A tryptophan in a loop of brassinosteroid insensitive 1-associated receptor kinase 1, a plant co-receptor, marked one side of the site examined here. Nearby lay further loops and a short strand rich in leucine and isoleucine. The binder was a nanobody, and both chains were numbered sequentially rather than by an antibody scheme.

Target sequence: MLNLGNNNLSGTIPNSIGFLADLQSLNLYGNKFSGQIPFSIQNCTQLVKLDLSSNNLDGSVPTWIGTSLSKLKFLILRSNKLSGEISSALCQLSSLQILDLSDNRFTGIIPWCVTISLQ

Starting nanobody: EVQLVESGGGLVQPGGSLRLSCAASGRLPDTWNGGWFRQAPGKGRELVASISWDGRSTYYPDSVEGRFTISRDNAKRMVYLQMNSLRAEDTAVYYCAAIEILGRGTFRFYWGQGTQVTVSS

Here is the predicted structure of the unmutated complex.
Amino acid sequence: MLNLGNNNLSGTIPNSIGFLADLQSLNLYGNKFSGQIPFSIQNCTQLVKLDLSSNNLDGSVPTWIGTSLSKLKFLILRSNKLSGEISSALCQLSSLQILDLSDNRFTGIIPWCVTISLQ
Amino acid sequence: EVQLVESGGGLVQPGGSLRLSCAASGRLPDTWNGGWFRQAPGKGRELVASISWDGRSTYYPDSVEGRFTISRDNAKRMVYLQMNSLRAEDTAVYYCAAIEILGRGTFRFYWGQGTQVTVSS
Repeated sequence: MLNLGNNNLSGTIPNSIGFLADLQSLNLYGNKFSGQIPFSIQNCTQLVKLDLSSNNLDGSVPTWIGTSLSKLKFLILRSNKLSGEISSALCQLSSLQILDLSDNRFTGIIPWCVTISLQ
Repeated sequence: EVQLVESGGGLVQPGGSLRLSCAASGRLPDTWNGGWFRQAPGKGRELVASISWDGRSTYYPDSVEGRFTISRDNAKRMVYLQMNSLRAEDTAVYYCAAIEILGRGTFRFYWGQGTQVTVSS
């Protein structure tokens, strides 16, 4: 578990986090992180919870979250600056229990597994 | 304590039909979307049909469009999948899902345990 929630951390989320391949919970909520969700998180294939909420993250939700993080139960990305369309790859998350994408800048049709418009 | 129980799977010849049923029980608000997913051996799980909570919107991927039909009966808390013109490629475990809408952009997922569909001659 790595929990750095509710701190004043800023800059980008470091790619070195991907070296924590056995990580089951990553909580970086409530900081000032910017930039995109780093590609290296796809190496953390044991993740059950990914909470990056309440930051300044931008870009789209990466497709590898759906394809590589098959054990995710909780994907919490609320209150960021994420944009673009939500990939149908998220529907591959067969263990998913909570998906929270609220308070972002997403557009378009939400994938079939959630069937709502976020605009 | 929400439970989804699938039924209706089995062995069928190519070109045949099956109807899957999913019974939802437990504490669900009225606003839940229904879905059917499948997973073939060695492959990822994929959506095959979804239906909105009020039944007014449906979605099908190209691989099943025109062959599969999702429907629901909210009084009985059932979701159905009619599968026609079945092919060997449709062989998979089929899972029912209920997607509870907790708010704009927030969703809770419930999954059934699956029912096997096998299409072979």

Nothing was measured: the structures were predicted, and every judgement of binding was inferred from them.

In the starting model, the nanobody's Leu47 and Tyr59 rested against that tryptophan, Trp112. CDR3 ran alongside the target's strand, with binder residues 105, 107 and 109 making backbone hydrogen bonds to the target's Leu101, Leu99 and Gln97, respectively. In CDR1, Asn33 hydrogen-bonded to the target's Thr115. Each step mutated the best design then available, the current lead, and was compared with it.

In step 1, variant G105L showed a predicted gain in affinity. Glycine at this CDR3 position had offered only a backbone hydrogen bond to the target's Leu101. Leucine kept that bond and added packing against the target's Ile86, Leu101 and Ile110, probably burying a greasy patch that glycine had left uncovered. The variant became the current lead.

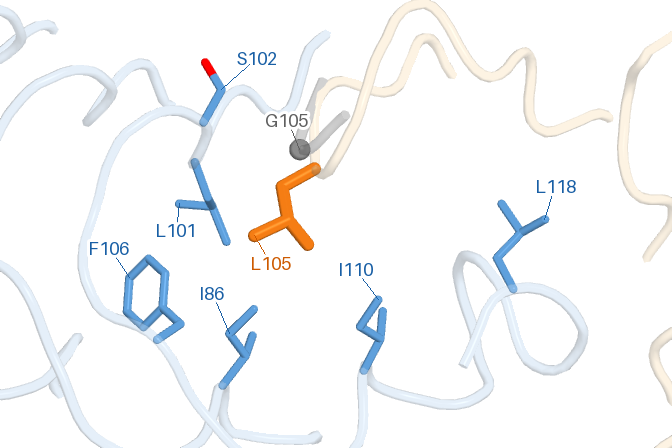
G105L beside the target's Ile86, Leu101 and Ile110, with the old side chain in gray, the new one in orange and target residues in blue. Here and below, any dashes link polar atoms that lie close in one sampled model; the text follows the consensus of the predictions, so the two can differ.

With I99V+I101V in step 2, modelled binding held steady. Both mutations shortened CDR3 side chains. Position 99 exchanged the target's Val114 for Ile116, position 101 lost a marginal contact with Thr115, and the binder's Asn33 and Ser50 also settled against Ile116. The rearrangement brought no evident benefit and was not kept.

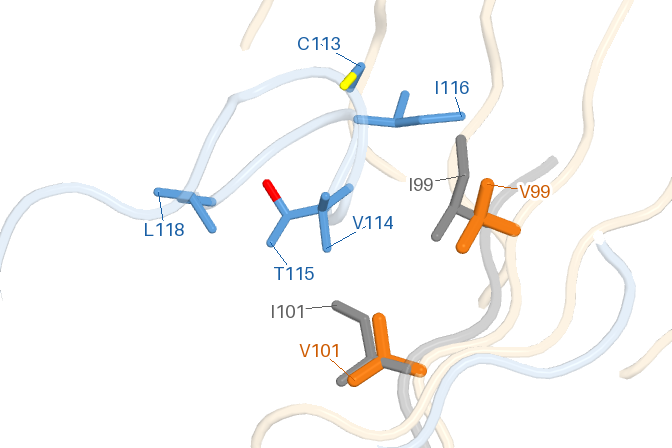
I99V+I101V near the target's Val114, Thr115 and Ile116.

Introduced alone into the current lead in step 3, I101V produced no net change in predicted binding. Isoleucine had only grazed the target's Thr115, and valine found no lasting partner, suggesting that the missing methyl group had contributed little. The lead was unchanged.

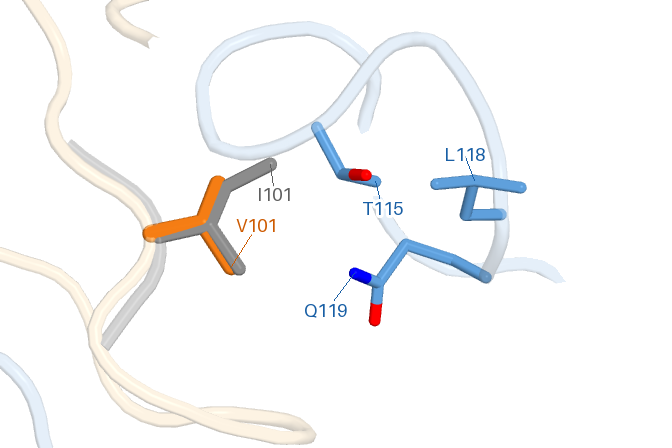
I101V near the target's Thr115 and Leu118.

In step 4, variant I101A+L105S suffered a large computed loss in affinity and was discarded. Ser105 preserved the backbone bond and touched the target's Leu101 and Ser102, but no longer reached Ile86 or Ile110. Ala101 merely brushed the target's Leu118, while the binder's Phe37, Phe107 and Phe109 each lost some packing. Uncovering the greasy patch was a likely cause, although the mutations were not separated.

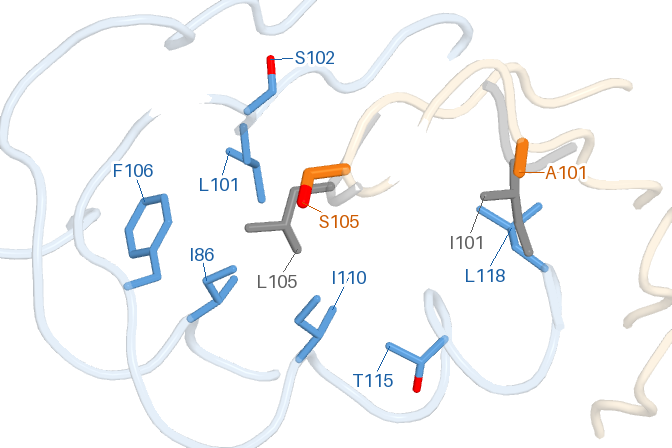
I101A+L105S with the target's Ile86, Leu101, Ile110 and Leu118.

With N33L+S50D in step 5, predicted binding weakened. Asn33, by then hydrogen-bonded to the backbone of the target's Val114, gave way to a leucine lying against Ser117 and Leu118. In CDR2, Asp50 bonded to the target's Ser117, where serine had only skimmed Trp112 and Ile116. Losing the CDR1 bond or placing a charge near nonpolar residues may have outweighed the new contacts, and neither mutation was retained.

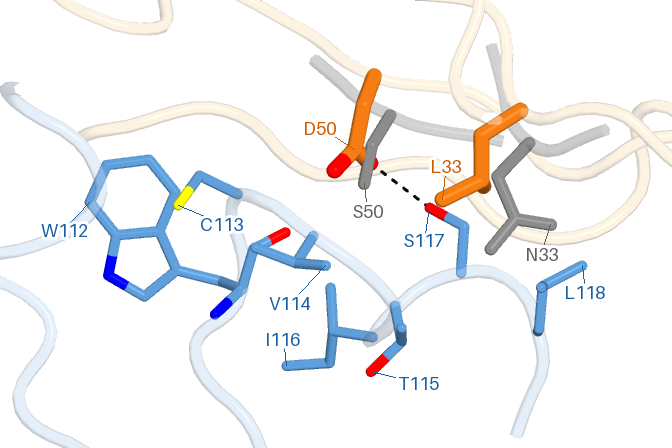
N33L+S50D along the target's loop from Trp112 to Leu118.

Introduced into the current lead in step 6, T106V left computed binding essentially unchanged. Threonine in CDR3 had both packed against and hydrogen-bonded to the target's Asp100, whereas the similarly shaped valine could only pack. The bond therefore seemed dispensable, perhaps because water could replace it. The lead stayed as it was.

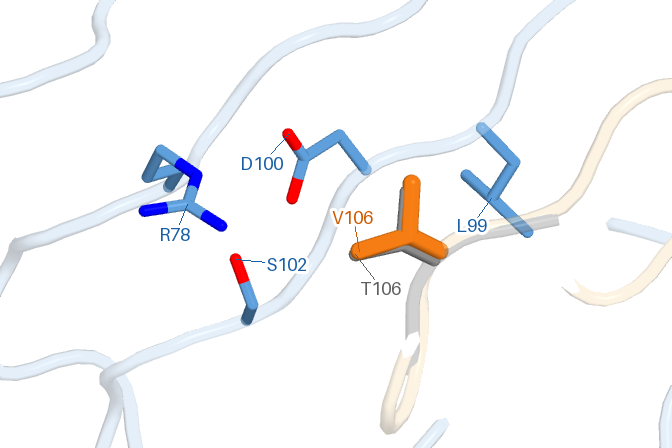
T106V beside the target's Asp100.

In step 7, variant T106V+F109Y showed a predicted gain in affinity and became the current lead. Val106 again lay against the target's Asp100. Tyr109 preserved phenylalanine's packing on the target's Leu96 and Gln97 and its backbone bond to Gln97, but lost the packing on Val114. Since T106V alone had been neutral, the tyrosine was the probable source of the gain. These contacts did not explain it, although later models showed Tyr109 hydrogen-bonding to the target's Val114 backbone.

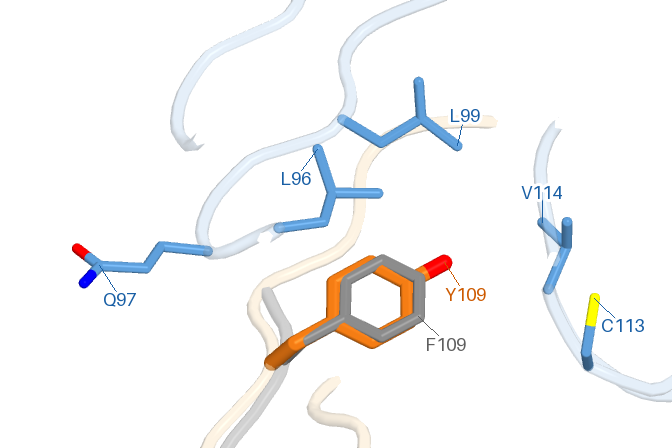
F109Y among the target's Leu96, Gln97 and Val114.

With N33D+I101V in step 8, modelled binding improved greatly, and both mutations were carried forward. Asn33 had been only loosely touching the target's Thr115 and Ile116. Asp33 packed against Ile116 and hydrogen-bonded to Thr115 and Ser117, including the latter's backbone, while Val101 remained peripheral. A carboxylate accepts bonds readily from hydroxyl and backbone amide groups, which made Asp33 the likelier contributor, though it was not tested alone.

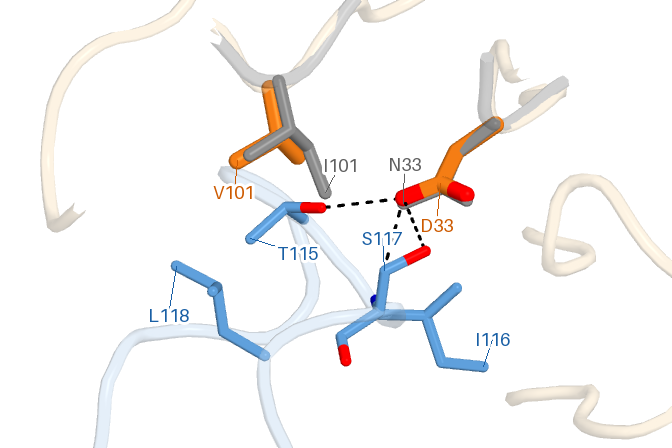
N33D+I101V beside the target's Thr115, Ile116, Ser117 and Leu118.

Introduced into the current lead in step 9, I99F+Y109N produced a large loss in predicted binding and was set aside. Asn109 kept the backbone bond to the target's Gln97, but lost tyrosine's packing on Leu96 and Gln97 and its bond to the Val114 backbone. Phe99, like isoleucine, made only glancing contacts. Removal of the ring at 109 offered the clearest explanation, although the added bulk at 99 may have shared the cost.

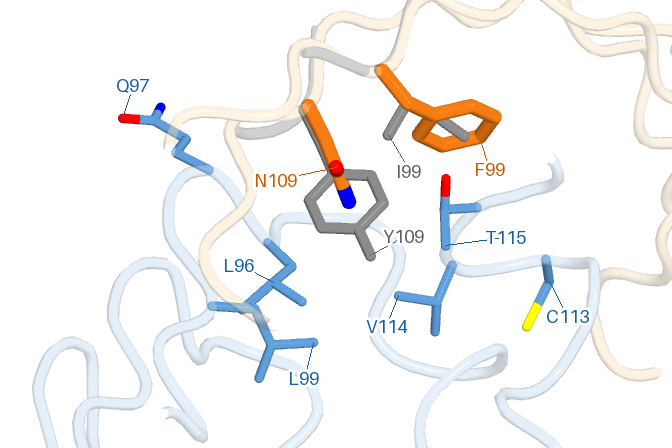
I99F+Y109N near the target's Leu96, Gln97, Cys113 and Val114.

In step 10, variant Y59F+R108G showed a steep computed loss in affinity and was dropped. Tyr59 in CDR2 had rested on the target's Trp112, and Arg108 in CDR3 on its Ile98. The variant could not be placed reliably, so its contacts were unknown. Glycine might have loosened the paired CDR3 segment as well as removing packing, but the lost tyrosine hydroxyl could not be excluded.

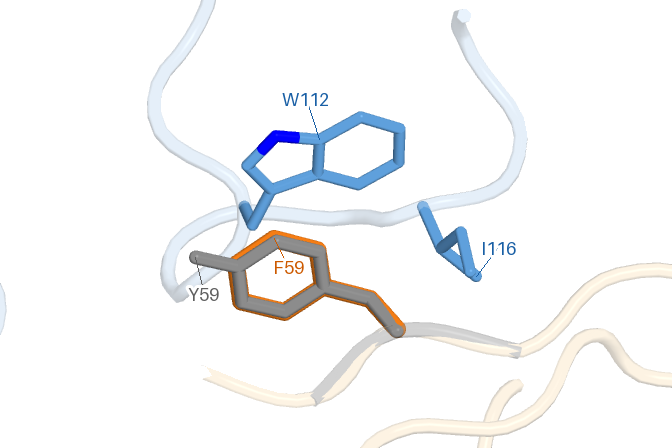
Y59F, laid onto the earlier design's pose, beside the target's Trp112 and Ile116.

With D33N+I99T in step 11, predicted binding held steady, and the lead was retained. Asn33 lost the aspartate's hydrogen bonds and simply lay against the target's Ser117. Meanwhile Thr99, replacing a loosely engaged isoleucine, packed on the target's Ile116, as did the binder's Phe37 and Ser50, the latter also bonding to its backbone. These contacts may have offset that loss and others at the binder's Ser57 and Phe107; in any case, aspartate was not indispensable.

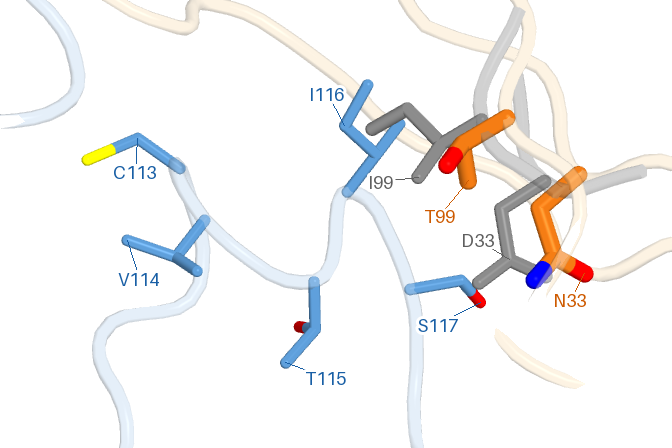
D33N+I99T along the target's loop from Cys113 to Ser117.

Introduced into the current lead in step 12, S50T+F107Y produced a loss in modelled binding and was not adopted. Thr50 packed against the target's Ile116 more firmly than serine had. Tyr107 reproduced phenylalanine's backbone bond to the target's Leu99 and its packing on Leu99, Val114, Thr115 and Leu118, while the binder's Asp33 lost its bond to the Ser117 backbone. A hydroxyl may have been poorly suited to these largely nonpolar surroundings, but the contacts left the cause uncertain.

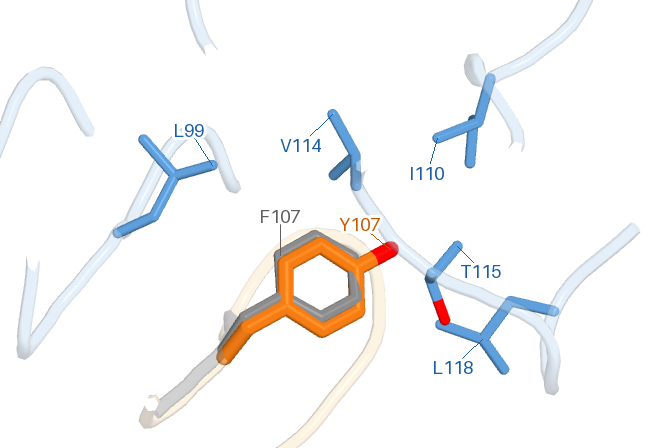
F107Y among the target's Leu99, Val114, Thr115 and Leu118.

In step 13, variant I99F+L105F showed a predicted loss in affinity, leaving the lead in place. Phe105 met the same target residues as leucine, and Phe99 now packed on the target's Val114. However, the binder's Asp33 lost its bond to Thr115, and its Ser57 parted from Ile116. The larger rings may have nudged the interface out of register, though neither could be blamed individually.

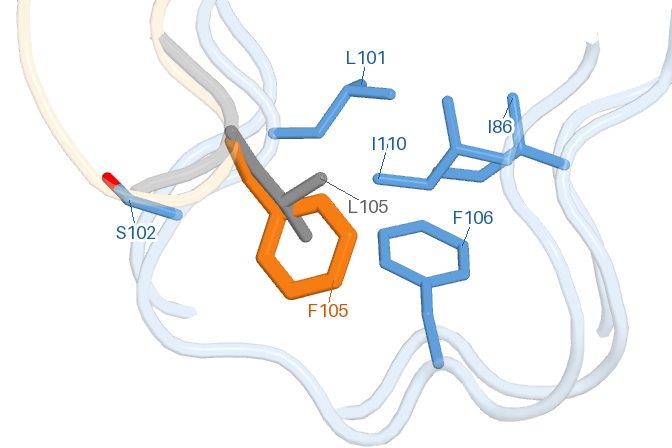
L105F against the target's Ile86, Leu101 and Ile110.

With S50M+S52T in step 14, computed binding improved, and the variant became the current lead. Both CDR2 serines had scarcely reached the target. Met50 now packed against its Thr115 and Ile116, and Thr52 against Ile116. Better nonpolar cover of this loop apparently outweighed the loss of the binder's Ser57 contact and of Asp33's bonds to the target's Thr115 and Ser117 backbone.

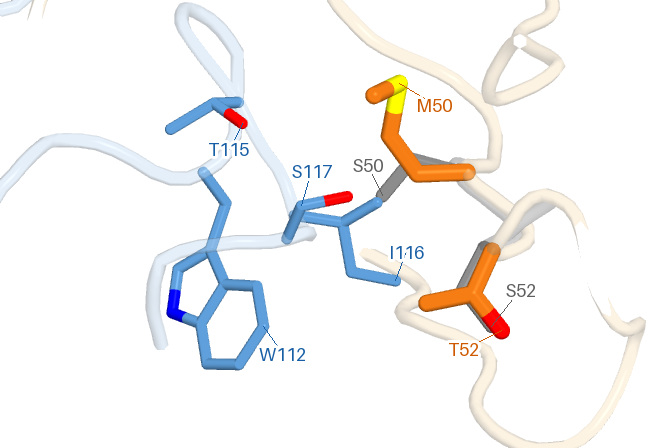
S50M+S52T near the target's Trp112, Thr115 and Ile116.

Introduced into the current lead in step 15, Y59E+V106M produced a loss in predicted binding and was rejected. Met106, like valine, lay against the target's Asp100. Glu59 still touched the target's Trp112 and also reached Ile116, but presented a charge where an aromatic ring had been, plausibly a poorer match for both. The binder's Arg45 also lost a backbone bond to the target's Gln92.

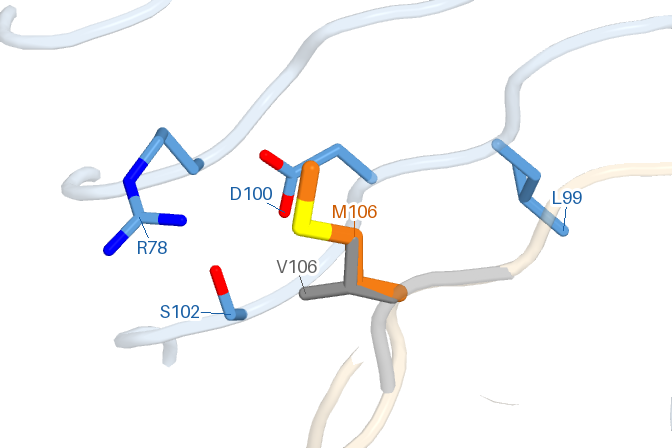
V106M beside the target's Asp100.

In step 16, variant D33N+L105G showed a large computed loss in affinity and was not kept. Asn33 still touched the target's Ile116 but lost the bond to Ser117. Gly105 retained its backbone bond while giving up the packing on the target's Ile86, Leu101 and Ile110, and the binder's Arg45 and Met50 also lost contacts. Together with step 1, this suggested that removing the leucine accounted for much of the decline.

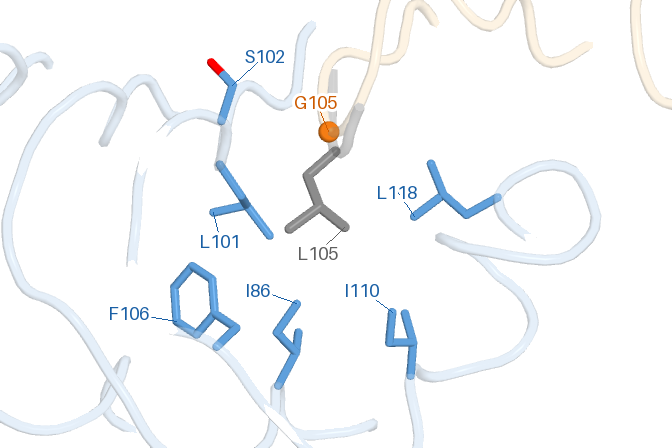
L105G beside the target's Ile86, Leu101 and Ile110.

The best design overall was that of step 14, carrying N33D+S50M+S52T+I101V+G105L+T106V+F109Y. It was predicted to bind far better than the starting nanobody, with a confidently modelled interface.

Final nanobody: EVQLVESGGGLVQPGGSLRLSCAASGRLPDTWDGGWFRQAPGKGRELVAMITWDGRSTYYPDSVEGRFTISRDNAKRMVYLQMNSLRAEDTAVYYCAAIEVLGRLVFRYYWGQGTQVTVSS

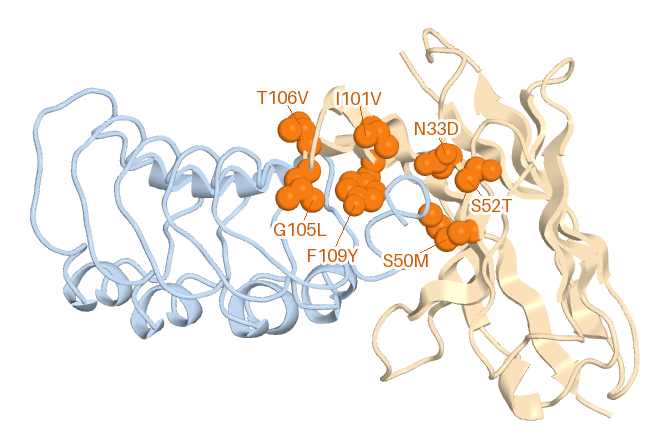
The final complex, with the target in pale blue, the binder in pale orange and side chains differing from the start as orange spheres.

Taken together, the predictions favored a binder whose CDR3 paired with the target's backbone at Gln97, Leu99 and Leu101 while covering the adjoining nonpolar surface. The best-supported choices were leucine at binder position 105, against the target's Ile86, Leu101 and Ile110, and tyrosine at 109, against its Leu96 and Gln97. Phe107 and Arg108 completed this segment, while the binder's Leu47 and Tyr59 covered the target's Trp112. The target's loop from Thr115 to Ser117 was best served by methionine at binder position 50 and threonine at 52, with aspartate at 33 a useful but replaceable hydrogen-bonding partner. Binder positions 99, 101 and 106 tolerated small aliphatic or threonine side chains in the exchanges that held steady or improved.

The predictions argued most clearly against glycine or serine at 105. On the weaker evidence of paired mutations, they also disfavored small side chains at 108 and 109, acidic residues at 50 and 59, tyrosine at 107, and phenylalanine at 99 or 105.